Tuning a nanobody against ribosomal protein bS20

The starting design is a 119-residue nanobody (VHH), modelled against a helical face of bS20, a protein of the bacterial small ribosomal subunit. None of these binders has been made or assayed, and every structure and binding outcome is a prediction.

Target: MAQHKQALKRHRQSLKRNARNQHYTSMLRTYVKRARAAIAENPATAGEVIRKATSIIDRVSAKGVIPARTASRKIGRLMKAHAKALAGS

Starting nanobody: EVQLVESGGGLVQPGGSLRLSCAASGFTVRDYLMSWVRQAPGKGLEWVSYIRSRSGLTNYADSVKGRFTISRDNSKNTLYLQMNSLRAEDTASYYCARYGSSPTEGVVWGQGTLVTVSS

Numbering runs sequentially along each chain and follows no antibody scheme. In the nanobody's CDR2, Tyr50, Arg52 and Asn59 converge on the target's Asp58, while CDR1's Leu33 rests on the target's Arg51. From CDR3, Tyr99 lies against the target's Gly47, Ile50, Met79 and His82. The framework takes part too: Trp47 covers the target's Ile75, Gly76 and Met79, Leu45 meets Ala83 and Ala87, Trp109 meets Leu86, and Lys65 hydrogen-bonds to Ser72. Each round changes the incumbent, the best design so far, and is judged against it.

1. What happens when Y50F takes the hydroxyl off a CDR2 tyrosine? Computed binding goes down. Tyr50 packs against the target's Thr54 and Ile75 and hydrogen-bonds to Asp58. Phenylalanine cannot make that bond, and its ring settles against Ser72, Ile75, Gly76 and Met79. The binder gains some packing elsewhere, but its Arg52 loses hydrogen bonds to the target's Arg51 backbone and Thr54. The hydroxyl probably helps hold CDR2 in register.

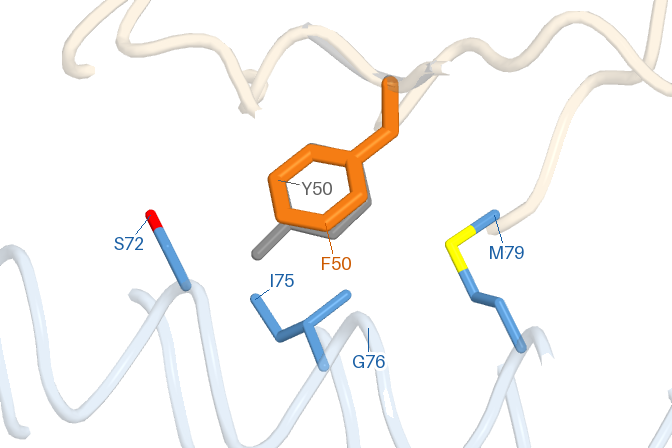
Y50F with the old binder laid onto the new pose, showing the old side chain in gray, the new one in orange, and the target's Ser72, Ile75, Gly76 and Met79 in blue. Dashes in these pictures mark polar contacts in a single prediction; a bond that most other predictions lack is treated as absent in the text.

2. How does a positive charge fare in CDR3, with S101R? Computed binding stays about level. Like the serine, the arginine only grazes the target's Glu48 and Arg51, and no salt bridge forms with the glutamate. The binder's Arg52 also loses its backbone hydrogen bond to the target, at little apparent cost.

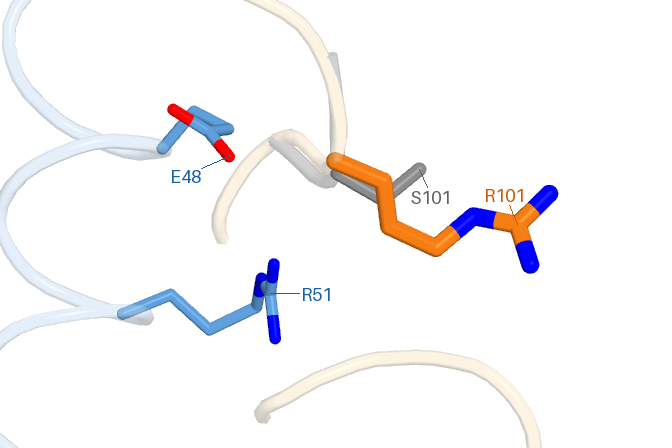
S101R beside the target's Glu48 and Arg51.

3. What does Y99L, an aliphatic side chain for an aromatic one in CDR3, do? It sends computed binding sharply down. Tyr99 spreads across the target's Gly47, Ile50, Met79 and His82 and hydrogen-bonds to the histidine. With leucine, the nanobody cannot be placed reliably, so there are no new contacts to read. Hydrophobicity alone seems insufficient here.

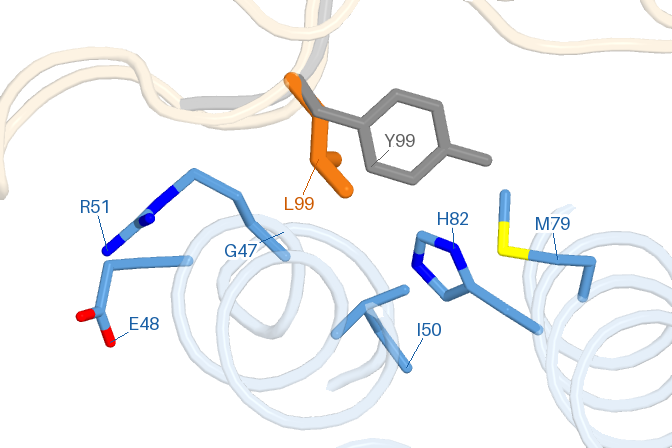
Y99L laid onto the earlier design's pose, among the target's Gly47, Ile50, Met79 and His82.

4. And Y99F, which keeps the ring and drops the hydroxyl? Computed binding hardly moves. Phenylalanine covers the same target residues without the hydrogen bond to His82, while the binder's Asn59 picks up one to the target's Ser72. The ring appears to do most of the work at this position. The starting design remains the incumbent.

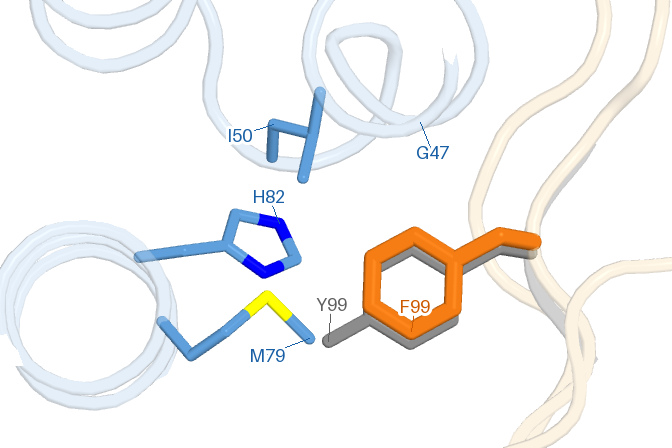
Y99F with the target's Gly47, Ile50, Met79 and His82.

5. What comes of R52K, one basic residue for another in CDR2? Computed binding goes far down. Arg52 forms a salt bridge with the target's Asp58, hydrogen-bonds to Thr54 and the Arg51 backbone, and leans on Ser55, although it sits near Arg51's like charge. The lysine variant finds no dependable pose. Lysine keeps the charge but lacks arginine's flat, branched tip, which suggests that hydrogen-bond geometry counts for more than charge.

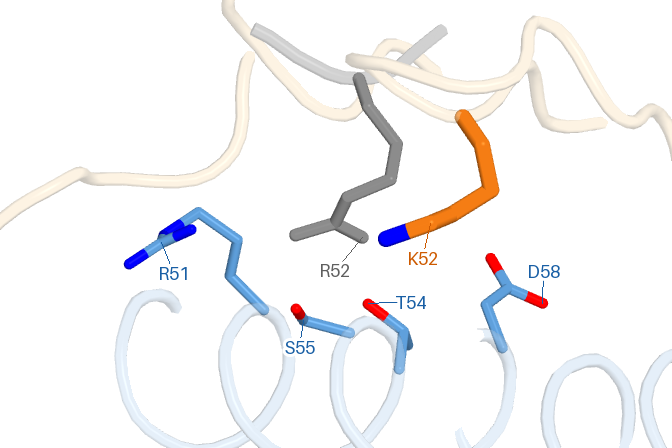
R52K near the target's Arg51, Thr54, Ser55 and Asp58.

6. Where does V107R, a long charged residue late in CDR3, take the design? Down goes computed binding. Val107 only brushes the target's Ala44, Gly47 and His82, whereas arginine packs against His82 and Leu86. Contacts shift elsewhere too: the binder's Leu33 leaves the target's Arg51 for Met79, and Tyr50 gives up Thr54 and Asp58 to bond with the Ser72 backbone. As in round 1, the drop accompanies the loss of Tyr50's bond to Asp58, so the added packing may come at the expense of CDR2's fit.

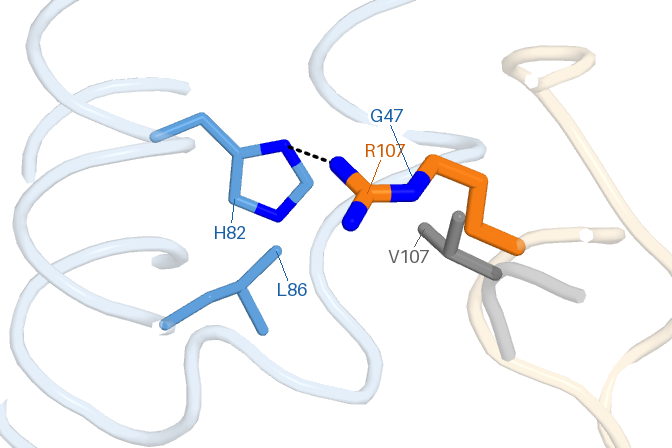
V107R with the target's Gly47, His82 and Leu86.

7. What is the effect of Y99S, which offers a hydroxyl on a much shorter side chain? Computed binding falls steeply, and the model yields no trustworthy pose. Serine is presumably too small to cover the target surface from Gly47 and Ile50 across to Met79 and His82, as tyrosine does.

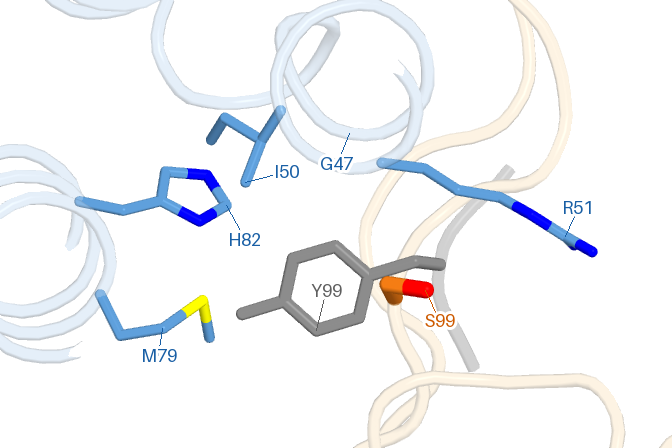
Y99S with the target's Gly47, Ile50, Arg51, Met79 and His82.

8. How about the somewhat larger polar residue in Y99N? Here too computed binding goes down heavily, with the nanobody's placement left uncertain. An amide can form hydrogen bonds, but it is probably a poor substitute for a ring against the target's nonpolar Ile50 and Met79.

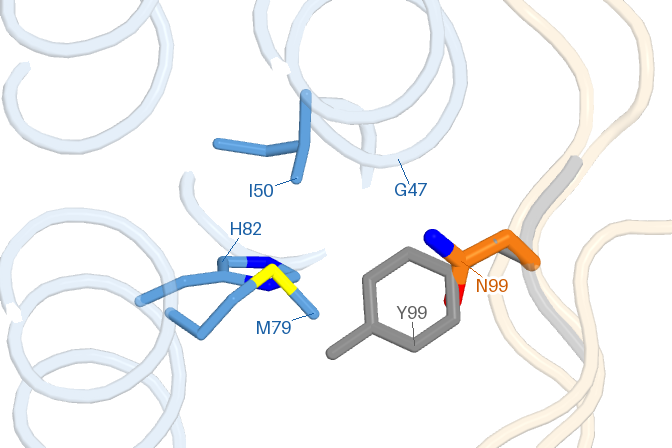
Y99N laid onto the earlier design's pose, beside the target's Gly47, Ile50, Met79 and His82.

9. What follows when G100I gives the neighboring glycine a branched side chain? There is a large fall in computed binding. Gly100 scarcely reaches the target's Gly47, Glu48 and Arg51, and the variant has no reliable pose, so contacts do not explain the loss. Glycine may allow a backbone shape or a close approach that isoleucine prevents.

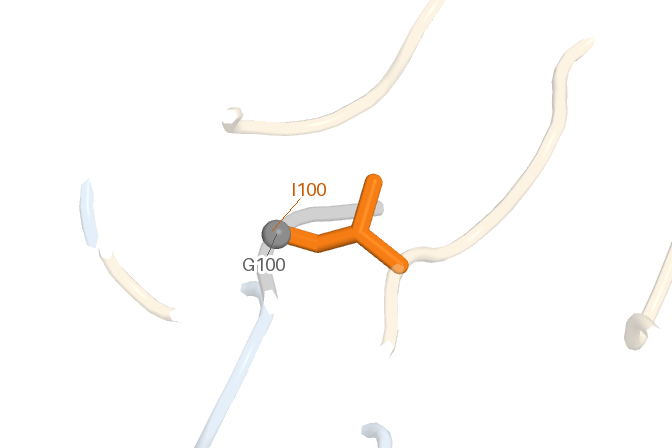
G100I, with no target residue near enough to be drawn.

10. How do two CDR3 swaps, S101V+G106E, fare together? Computed binding goes up, and this design becomes the incumbent. Val101 stays as loosely associated with the target's Glu48 and Arg51 as the serine. Glu106 packs against the target's Ala44, which glycine only skims, and the binder's Pro103 now rests on Glu48. The loop may be seated more snugly, but neither swap is tried alone, so the credit belongs to the pair.

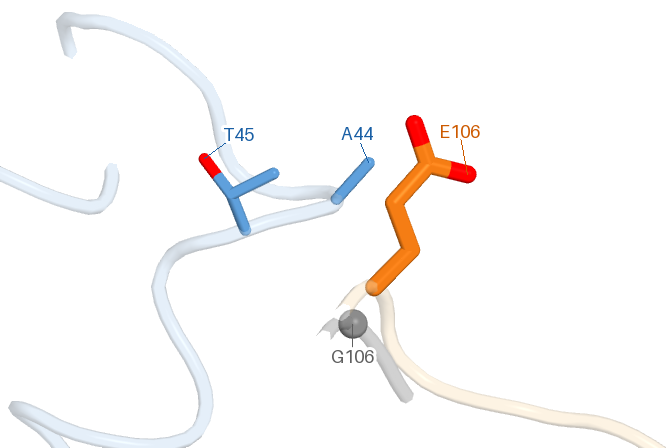
G106E beside the target's Ala44 and Thr45.

11. On this new background, what does Y99V bring? A steep drop in computed binding. The incumbent's Tyr99 lies on the target's Gly47, Met79 and His82, while the valine variant has no convincing pose. Like leucine, valine is hydrophobic but lacks the broad, flat face that tyrosine and phenylalanine share, and that face is the likely requirement.

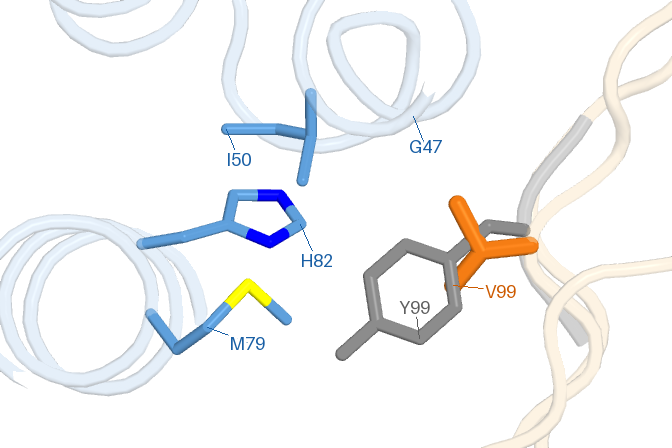
Y99V laid onto the earlier design's pose, with the target's Gly47, Ile50, Met79 and His82.

12. What does shortening the CDR2 arginine with R52S do? Computed binding goes down a long way. Where arginine engages the target's Arg51 backbone, Thr54, Ser55 and Asp58, serine holds no stable contact, probably for lack of reach. The binder's Tyr99 regains its hydrogen bond to the target's His82, which does not make up the loss.

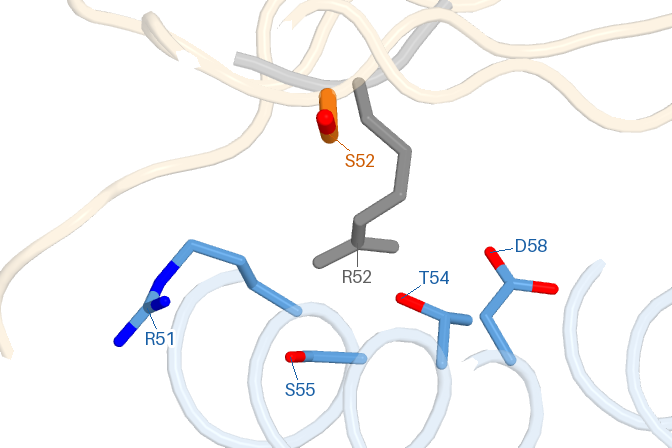
R52S with the target's Arg51, Thr54, Ser55 and Asp58.

13. And a large aromatic residue in the same place, with R52Y? Computed binding again drops sharply. Tyrosine packs on the target's Thr54 and Asp58 and bonds to the Ser55 backbone, but arginine's salt bridge and hydrogen bonds are gone. The binder shifts as well, with Leu33 trading the target's Arg51 for Thr54 and Met79, Leu45 leaving Ala87, and Tyr50 leaving Thr54. A rigid ring seems to fill the space without making the polar contacts that suit it.

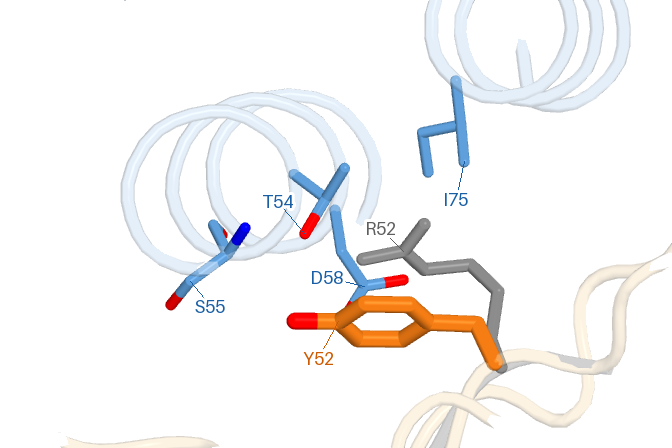
R52Y with the old binder laid onto the new pose, near the target's Thr54, Ser55, Asp58 and Ile75.

14. What happens with L57T, a smaller and more polar residue further along CDR2? Computed binding rises, and the swap joins S101V+G106E in the incumbent. Leu57 presses on the target's Asp58, whereas threonine makes only glancing contact. No new bond accounts for the gain. Possibly it helps to withdraw a bulky nonpolar group from a carboxylate that favors water and hydrogen-bond donors.

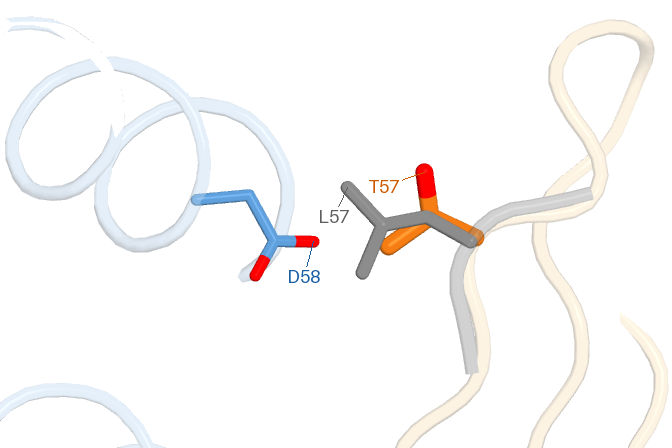
L57T next to the target's Asp58.

15. How does the neutral amide of R52Q compare with arginine? Computed binding goes up, so this swap is carried forward too. Glutamine hydrogen-bonds to the target's Thr54 and Asp58 and still leans on Ser55. The salt bridge and the bond to the Arg51 backbone disappear, as does the binder's Trp47 contact with the target's Gly76, but so does the like-charge encounter with Arg51. A plausible reading is that glutamine, like arginine, has the reach and branched polar tip to bridge Thr54 and Asp58, which lysine, serine and tyrosine lack, and that it also avoids the repulsion. It is tried only with Thr57 present, which may matter.

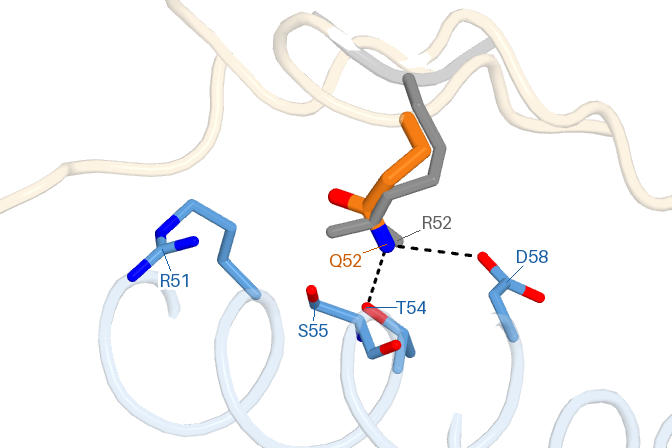
R52Q among the target's Arg51, Thr54, Ser55 and Asp58.

16. What does replacing the CDR3 proline, in P103L, change? Computed binding holds roughly steady, and the incumbent stays. Leucine rests on the target's Glu48 just as proline does, so this contact seems not to depend on proline's rigid ring.

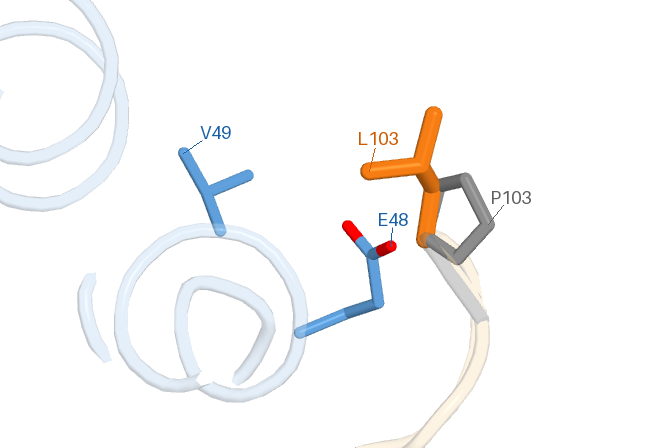
P103L beside the target's Glu48 and Val49.

17. What about S102N, one position earlier in the loop? Computed binding is essentially unchanged, and the swap is not kept. Serine and asparagine both sit at the fringe of the target's Glu48, and the longer side chain finds no new partner.

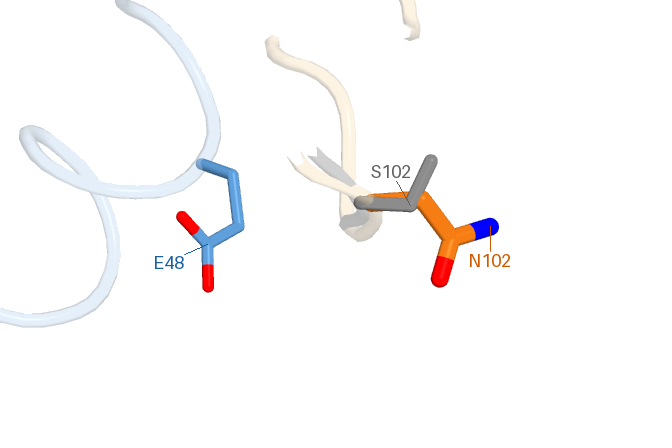
S102N near the target's Glu48.

The best design overall is the one from round 15, carrying R52Q+L57T+S101V+G106E. Its computed binding is far above that of the start, and its interface is predicted with confidence.

Final nanobody: EVQLVESGGGLVQPGGSLRLSCAASGFTVRDYLMSWVRQAPGKGLEWVSYIQSRSGTTNYADSVKGRFTISRDNSKNTLYLQMNSLRAEDTASYYCARYGVSPTEEVVWGQGTLVTVSS

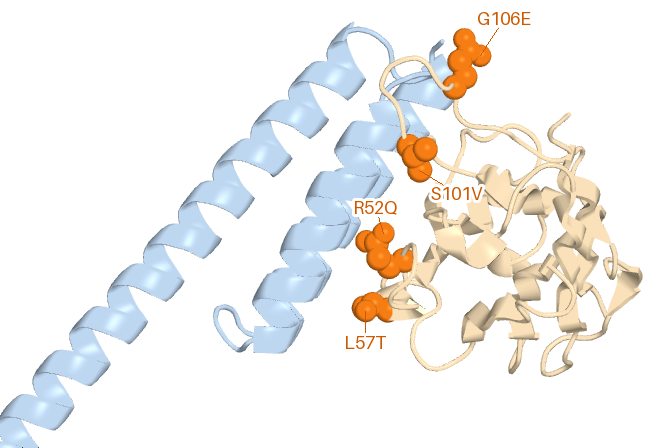
The final complex, with the target in pale blue, the binder in pale orange, and the side chains that differ from the start as orange spheres.

What, then, does this target want? The predictions favor an aromatic ring at binder position 99, tyrosine or phenylalanine, over the target's Gly47, Ile50, Met79 and His82, with glycine kept next door at 100. Around the target's Asp58 they favor well-placed hydrogen bonds from the binder's Tyr50, Gln52 and Asn59, with threonine preferred to leucine at 57. The pair Val101 and Glu106 is also favored, in a CDR3 that reaches the target's Ala44 and Glu48, while positions 102 and 103 tolerate the swaps tried. The binder's Leu33, Leu45, Trp47 and Trp109 supply packing throughout the final interface, though they, like Asn59, are never varied.

The predictions argue against aliphatic or small polar residues at 99, isoleucine at 100, lysine, serine or tyrosine at 52, and arginine at 107. They also argue against removing the hydroxyl of Tyr50, even though the one on Tyr99 appears dispensable.